A minibinder against Hsp31, side chain by side chain

The surface covered by this binder was a patchwork of helix and loop, where methionines, leucines, a proline and a tyrosine lay alongside lysines and other polar groups. It belonged to molecular chaperone Hsp31 and glyoxalase 3, and the binder was a helical miniprotein of 63 residues.

The target sequence was: MRKLMVINTNTEYYPGTNHKTGLWIGELVHFYDVFNGSDIEVDIYSVDGSDIPIDPLSTSPLMLDALTKSYMEDAHFMAKLKQAPAFTSADISDYDGVYFTGGHGVMFDFPDNMELKQLIARMDKEGKVIASVCHGTAALLNVEDEWLKDRSVAGFSNMEEKLAGKTNLVPFLLETELKKSGAKYEKALLPYTSKVVVDKNVITGQNPQSPKGVGKAVLKYLQQ

The starting binder was: LAEFRRVVRSPDGREMFRKQDEVMDALEAADPTIFDGLDFFTREGYYRFFIRLVRAWGELKRR

Computed backbone of the complex, before any changes:
Amino acid sequence: MRKLMVINTNTEYYPGTNHKTGLWIGELVHFYDVFNGSDIEVDIYSVDGSDIPIDPLSTSPLMLDALTKSYMEDAHFMAKLKQAPAFTSADISDYDGVYFTGGHGVMFDFPDNMELKQLIARMDKEGKVIASVCHGTAALLNVEDEWLKDRSVAGFSNMEEKLAGKTNLVPFLLETELKKSGAKYEKALLPYTSKVVVDKNVITGQNPQSPKGVGKAVLKYLQQ
Amino acid sequence: LAEFRRVVRSPDGREMFRKQDEVMDALEAADPTIFDGLDFFTREGYYRFFIRLVRAWGELKRR
Repeated sequence: MRKLMVINTNTEYYPGTNHKTGLWIGELVHFYDVFNGSDIEVDIYSVDGSDIPIDPLSTSPLMLDALTKSYMEDAHFMAKLKQAPAFTSADISDYDGVYFTGGHGVMFDFPDNMELKQLIARMDKEGKVIASVCHGTAALLNVEDEWLKDRSVAGFSNMEEKLAGKTNLVPFLLETELKKSGAKYEKALLPYTSKVVVDKNVITGQNPQSPKGVGKAVLKYLQQ
Repeated sequence: LAEFRRVVRSPDGREMFRKQDEVMDALEAADPTIFDGLDFFTREGYYRFFIRLVRAWGELKRR
């Protein structure tokens, strides 16, 4: 039985403000649904073991699709977001990979987390899947010196961040920092269109339109 | 839509997407409301928004 760990933010507010942020719920749902009915188990974790806050913009009428709505109406699924266990409680040896969801909340609890860096380094050393989408690629920053150098990755673009109107609220621009780390950053020509980059065991998606594609690429990688 | 493809493939369109950060900053400096009205739900709304951005870039350069 193969198992995947999904790690989600616990950040509910942009620090020092009353502006809400959190998980971009579709990035969890569209990935999770890829494995529904497969022999691959997907376990939902958080950074610190508290509730996973959902960014209210991700549930707006403009953003909420039928699949995501159906999962949000499933009380058993939604219960998994309440006091979701901290990833540090997991036995990493039980998992075949990790997926980092996005939403702007991750920008505050992923990049400076030493246990996350150690988890990624260990999974990579063991040839396990390292996946992310949107801002979730921030987890891959500063894993080890030059860890990202020459790796092909996708992540939320500078253009997308400006269009989202959050440039002044995030601690850094993800595309800029990925490039500064030496990564081969790739993006779709048009913002907010699906883009998935596969580089061996590292599988990353650009934006909220990409999680299903990331899930399919992860599934394909595990079935080899 | 043929108009969208023609506009984004134009010299101004290609430049806007090639120099995204510089162009987006210049557009915002010239008009802080320039990015209002992005519509993800309809292709027409999405295409119209980016047509408008490319044309605004072309006009800004010629000032």

Every structure and outcome here reflects a prediction model's view of the interface, and none was measured in a lab. Each candidate was made from, and compared with, the baseline, meaning the best design up to that point.

The first candidate carried F17→L, E28→A and F41→M, and it underperformed in silico. In the starting binder, F17 lay against target M159, L189 and L190, E28 formed a salt bridge with target K162, and F41 rested on target L62 and M63. The variant could not be placed with confidence, so the cost of losing the rings and the charge remained an inference.

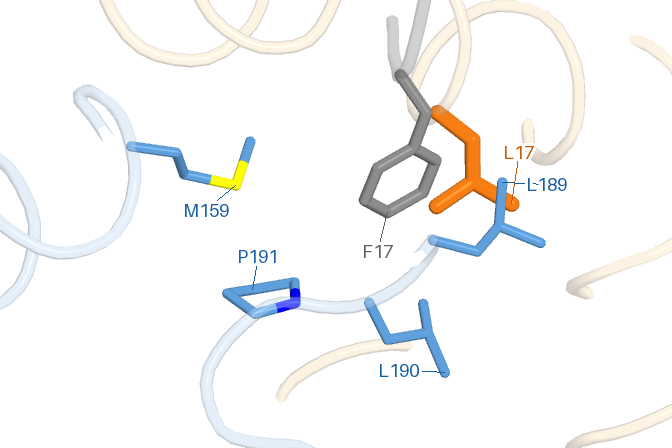
Binder substitution F17→L, with the old side chain in gray, the new one in orange, and target M159, L189, L190 and P191 in blue. The close-ups each come from a single predicted structure, whose polar contacts are dashed; the discussion ignores those that don't recur across predictions.

Pairing F17→L with F41→W gave a predicted loss. Here the binder kept E28, yet still found no dependable placement. Leucine may have covered too little of the patch around target L189, or tryptophan may have been too bulky beside target L62 and M63.

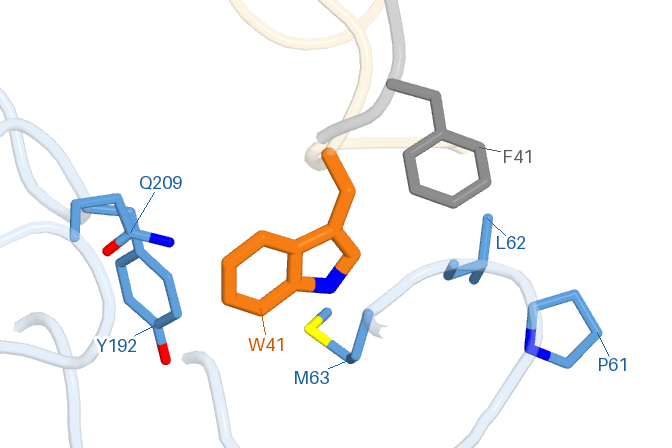
Binder F41→W, overlaid on the earlier design's pose, near target L62, M63 and Y192.

Next came M24→L, F41→D and R43→K, with a large predicted loss. Binder M24 had nestled among target M159, K162 and L163, while R43 had no steady partner. The new arrangement was uncertain, but aspartate at 41 was a plausible culprit, since a charge gives up water at a cost that nonpolar neighbours cannot repay.

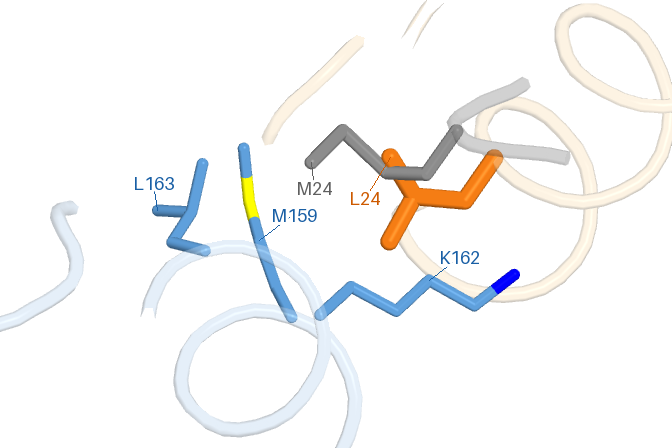
Binder M24→L beside target M159, K162 and L163.

The candidate with F35→M, F41→L and Y46→V underperformed in silico. Three binder rings went at once: F35 from target K162 and L163, F41 from target L62 and M63, and Y46 from its hydrogen bond to the backbone of target P191. A valine side chain cannot make that bond, although no reliable model showed which change mattered.

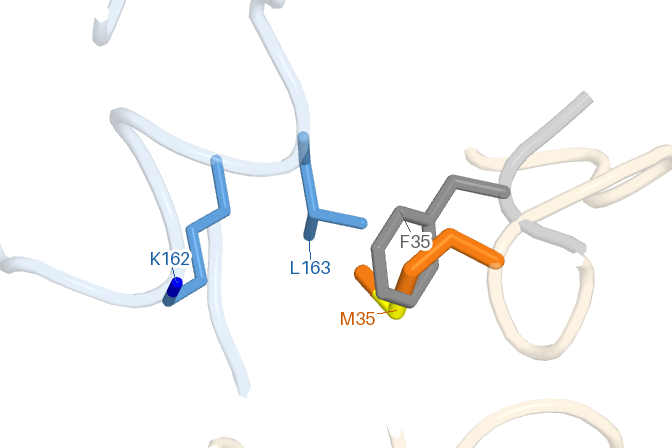
Binder F35→M beside target K162 and L163.

A combination of M24→I, F41→I and Y46→M brought a predicted loss, leaving the start as the baseline. All three replacements were hydrophobic, yet the binder's position became uncertain. That suggested that side-chain shape, or the tyrosine hydroxyl's bond to target P191, counted beyond oiliness alone.

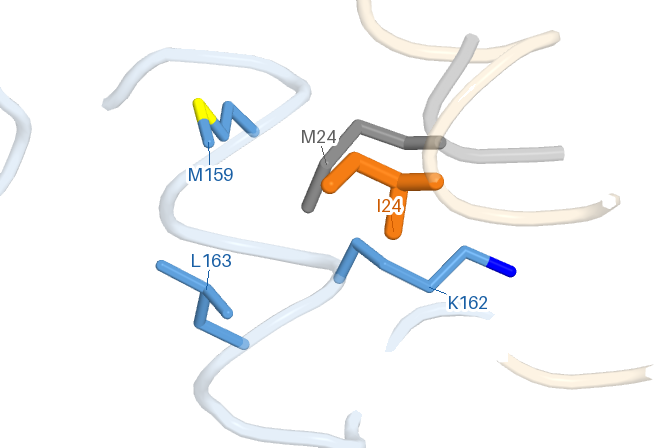
Binder M24→I with target M159, K162 and L163.

With F40→I and F49→T, the next candidate outperformed the start in silico and became the baseline. Binder F40 had touched target M63 and Y192, whereas I40 met L163 and Y192. T49 only grazed target L163, where F49 had rested, and binder F35 lost that contact. Elsewhere, binder F17 reached target P191, F41 reached Y192, and T42 reached L62. Trimming two rings may have let the binder settle better, though neither substitution could be credited alone.

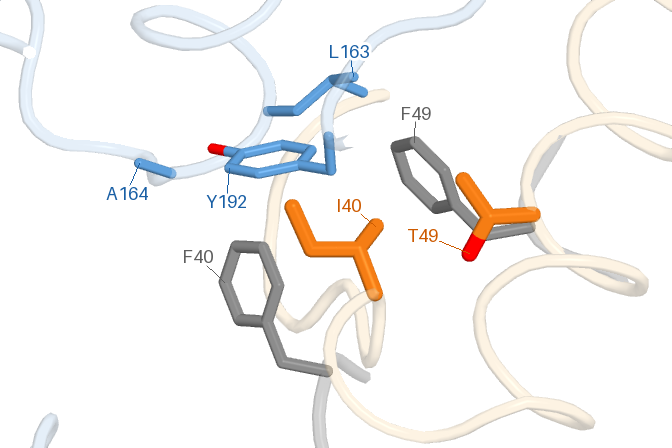
Binder F40→I and F49→T near target L163, A164 and Y192, with the old binder overlaid on the new pose.

On that background, F4→V, F17→R and Q20→M produced a large predicted loss. Binder F4 had only brushed target L190, but F17 had spanned M159, L189, L190 and P191, and Q20 had hydrogen-bonded to target K187 and the backbone of L189. No trustworthy complex emerged. Likely problems were arginine's charge on a nonpolar patch and methionine's lack of an amide.

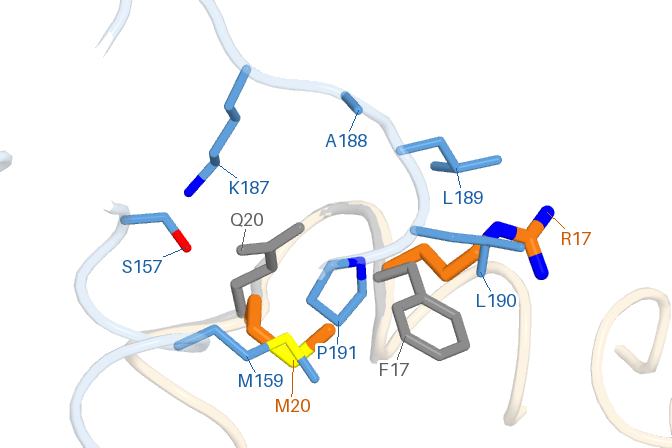
Binder Q20→M and F17→R, overlaid on the earlier design's pose, near target M159, K187, L189, L190 and P191.

The candidate bearing D21→P, E28→L and F35→L underperformed heavily in silico. It gave up the groups through which binder D21 bonded to target N158 and E28 paired with K162, along with the F35 ring against that lysine. Proline might also have disturbed the binder's third helix, but the predicted complex was too uncertain to tell.

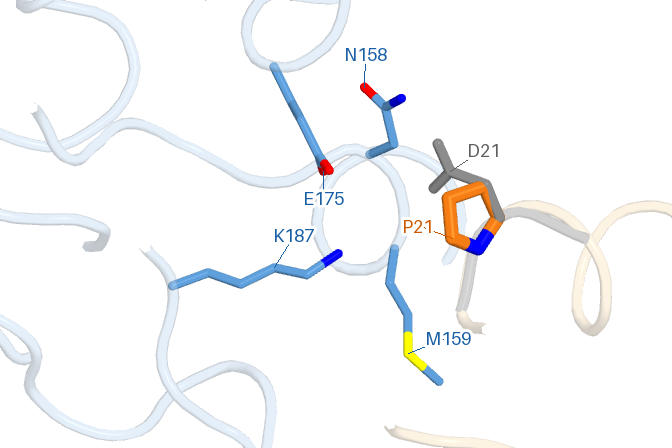
Binder D21→P among target N158, M159, E175 and K187.

For F17→Y with F41→D, the predicted loss was large. Binder F17 had occupied the patch around target L189, and F41 had leaned on target M63 and Y192. Both substitutions brought polar groups to largely nonpolar sites, which may explain why the binder had no convincing placement.

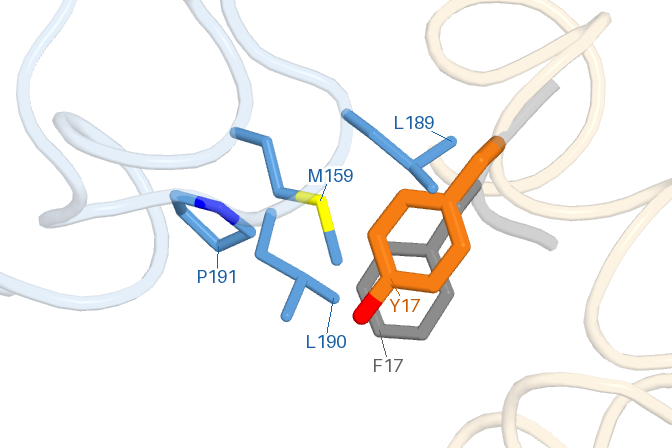
Binder F17→Y beside target M159, L189, L190 and P191.

Then Q20→M and L53→I together underperformed by a wide margin in silico. Binder L53 had scarcely reached target L163, so suspicion fell on removing the Q20 amide that bonded to target K187 and L189. However, isoleucine is less comfortable in a helix than leucine, and the unresolved binding geometry left both explanations open.

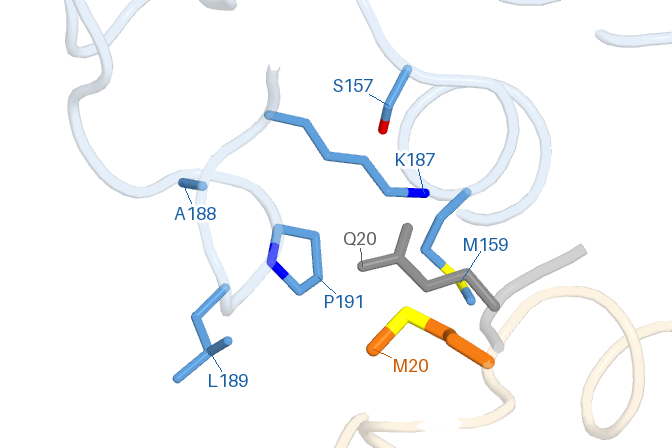
Binder Q20→M near target S157, M159, K187 and L189.

The set M16→F, T42→S and F50→M yielded a predicted gain, and all three were carried forward. Binder F16 pressed against target M159, which M16 had only skimmed. S42 kept the contact with target L62, while M50 held on to L163 and P191 but left M159. Binder Y46 also gained a contact with target Y192. A flexible side chain at 50 may have helped its neighbours settle, though the added packing at 16 could also have contributed.

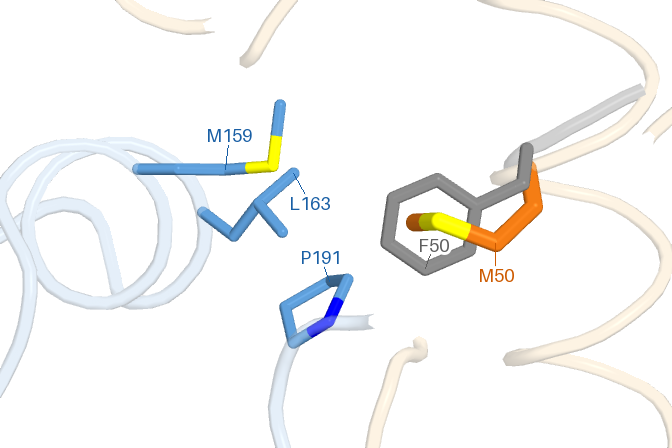
Binder F50→M with target M159, L163 and P191.

A candidate with Q20→K, F35→Y and L38→V underperformed this new baseline in silico. Binder K20 kept the hydrogen bond to the backbone of target L189 but lost the one to K187, as expected when two lysines meet. Y35 and V38 still touched target K162 and L163 respectively, while binder I40 slipped off L163. Either missing contact could have mattered.

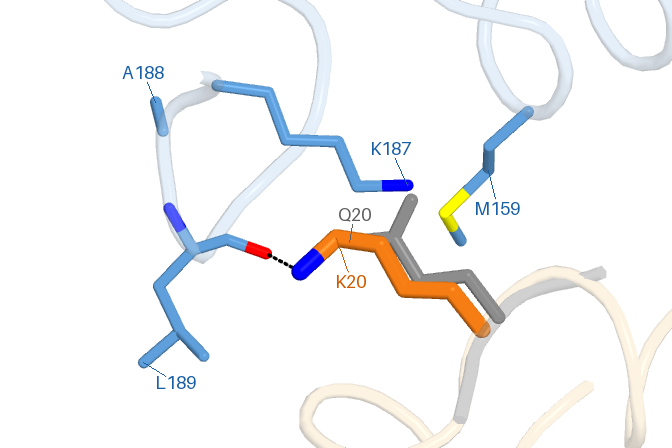
Binder Q20→K near target M159, K187, A188 and L189.

Substituting F16→L, D21→L and M50→L led to a predicted loss. Binder L16 made only glancing contact with target M159, and L50 kept P191 but lost L163. L21 lay against target N158 without aspartate's hydrogen bond. It also removed a negative charge close to target E175, but any relief from that repulsion apparently fell short of the combined costs.

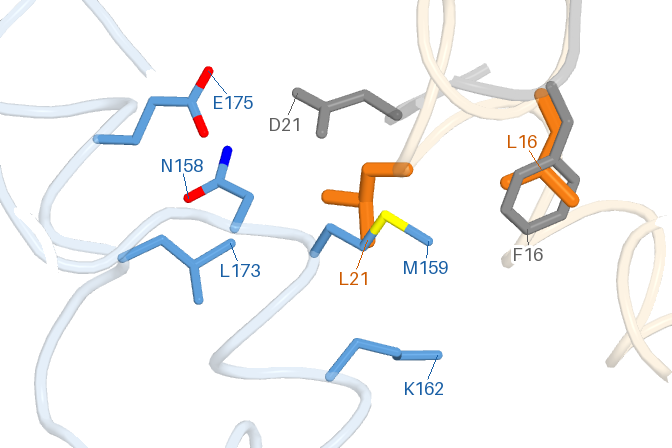
Binder D21→L and F16→L near target N158, M159, K162 and E175.

The candidate carrying A2→E, F16→M and M50→L outperformed the baseline in silico and replaced it. Binder position 2 had no steady target contact before or after, the restored M16 hardly reached target M159, and L50 touched P191 alone. Binder M24 also lost target L163, so the contacts did not explain the gain. L50 had now appeared in both a loss and a gain, a reminder that an outcome belongs to the whole set of substitutions.

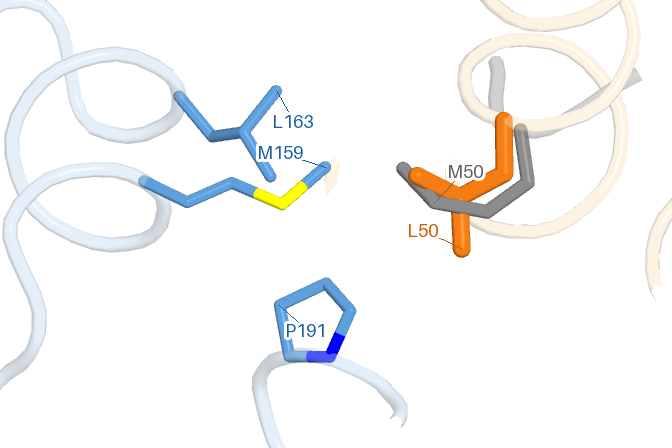
Binder M50→L beside target M159, L163 and P191.

From there, D21→N, E28→P and L38→F gave a large predicted loss. Binder N21 hydrogen-bonded to target E175 and K187 in place of N158, F38 stayed on target L163, and M16 gained packing against M159. P28, however, lost the salt bridge to target K162. Proline also lacks the backbone hydrogen that a helix uses, making it a likely, though unproven, source of the damage.

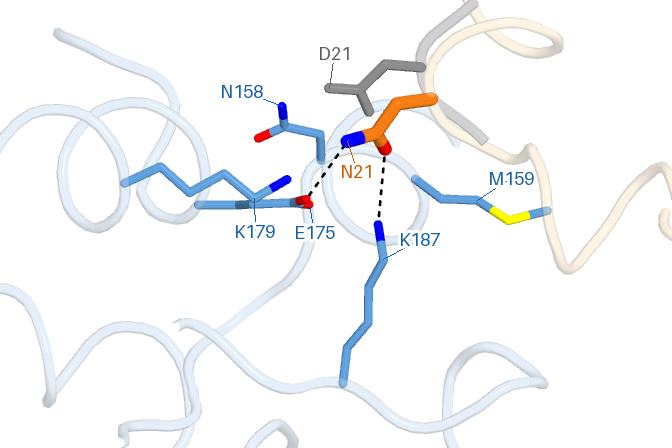
Binder D21→N among target N158, E175 and K187.

With F17→V, F41→E and L50→W, the design underperformed severely in silico. Binder F17 had covered its broad nonpolar patch, F41 had sat against target W24 and M63, and L50 had met P191. The variant had no reliable position on the target. Valine may have been too short, glutamate too polar, or tryptophan too large.

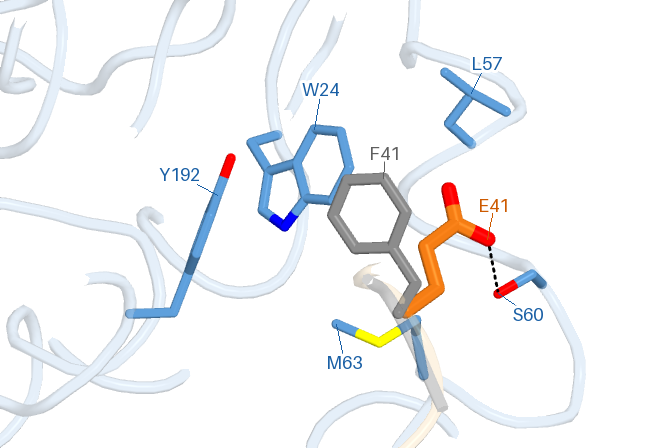
Binder F41→E near target W24, M63 and Y192.

Combining D21→T, F35→Y and F41→L resulted in a predicted loss. Binder T21 barely reached target N158 and lost the hydrogen bond, Y35 remained on K162, and L41 kept M63 but not W24. New contacts from binder V8 to target L190 and from binder M24 to target L163 apparently did not compensate.

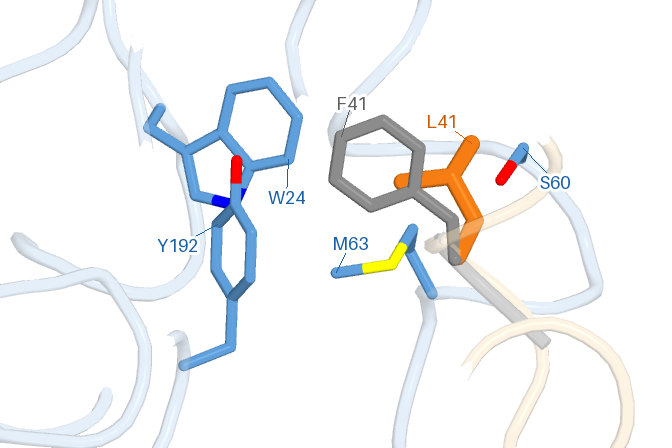
Binder F41→L with target W24, S60, M63 and Y192.

The best design overall was therefore the candidate made with A2→E, F16→M and M50→L. It far outperformed the start in silico and had a confidently predicted interface. Its net differences from the start were A2→E, F40→I, T42→S, F49→T and F50→L.

Its sequence was: LEEFRRVVRSPDGREMFRKQDEVMDALEAADPTIFDGLDIFSREGYYRTLIRLVRAWGELKRR

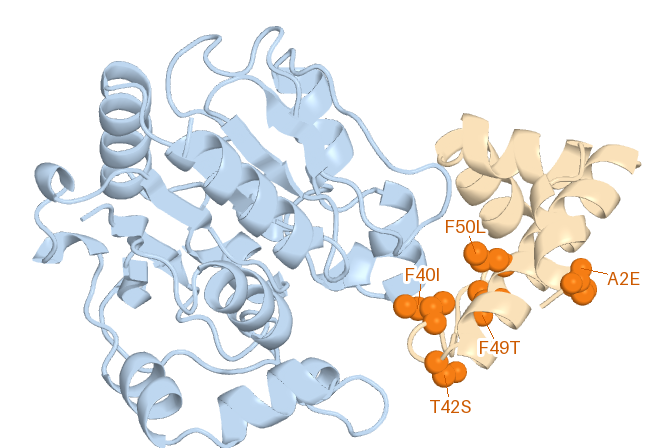
The whole final complex, with the target in pale blue, the binder in pale orange, and side chains that differ from the start as orange spheres.

So what did this target want from a binder? The predictions favored phenylalanine at binder position 17, across target M159, L189, L190 and P191, and at 41, against W24 and M63. Every candidate that replaced either fared worse, though always with other substitutions present. Binder M24, F35 and L38 supplied hydrophobic cover for target M159, K162 and L163, and binder F4 met L190. At 40, 49 and 50, the favored designs carried side chains smaller than phenylalanine, with I40 on target L163 and Y192, and L50 on P191.

The predictions also favored specific polar partners: an amide at binder 20 for target K187 and the L189 backbone, aspartate at 21 for N158 despite nearby E175, glutamate at 28 for K162, and tyrosine at 46 for the P191 backbone. The changes to avoid, judging by the combinations with the largest predicted losses, were charges at 17 or 41, methionine at 20, and proline in the binder's third helix.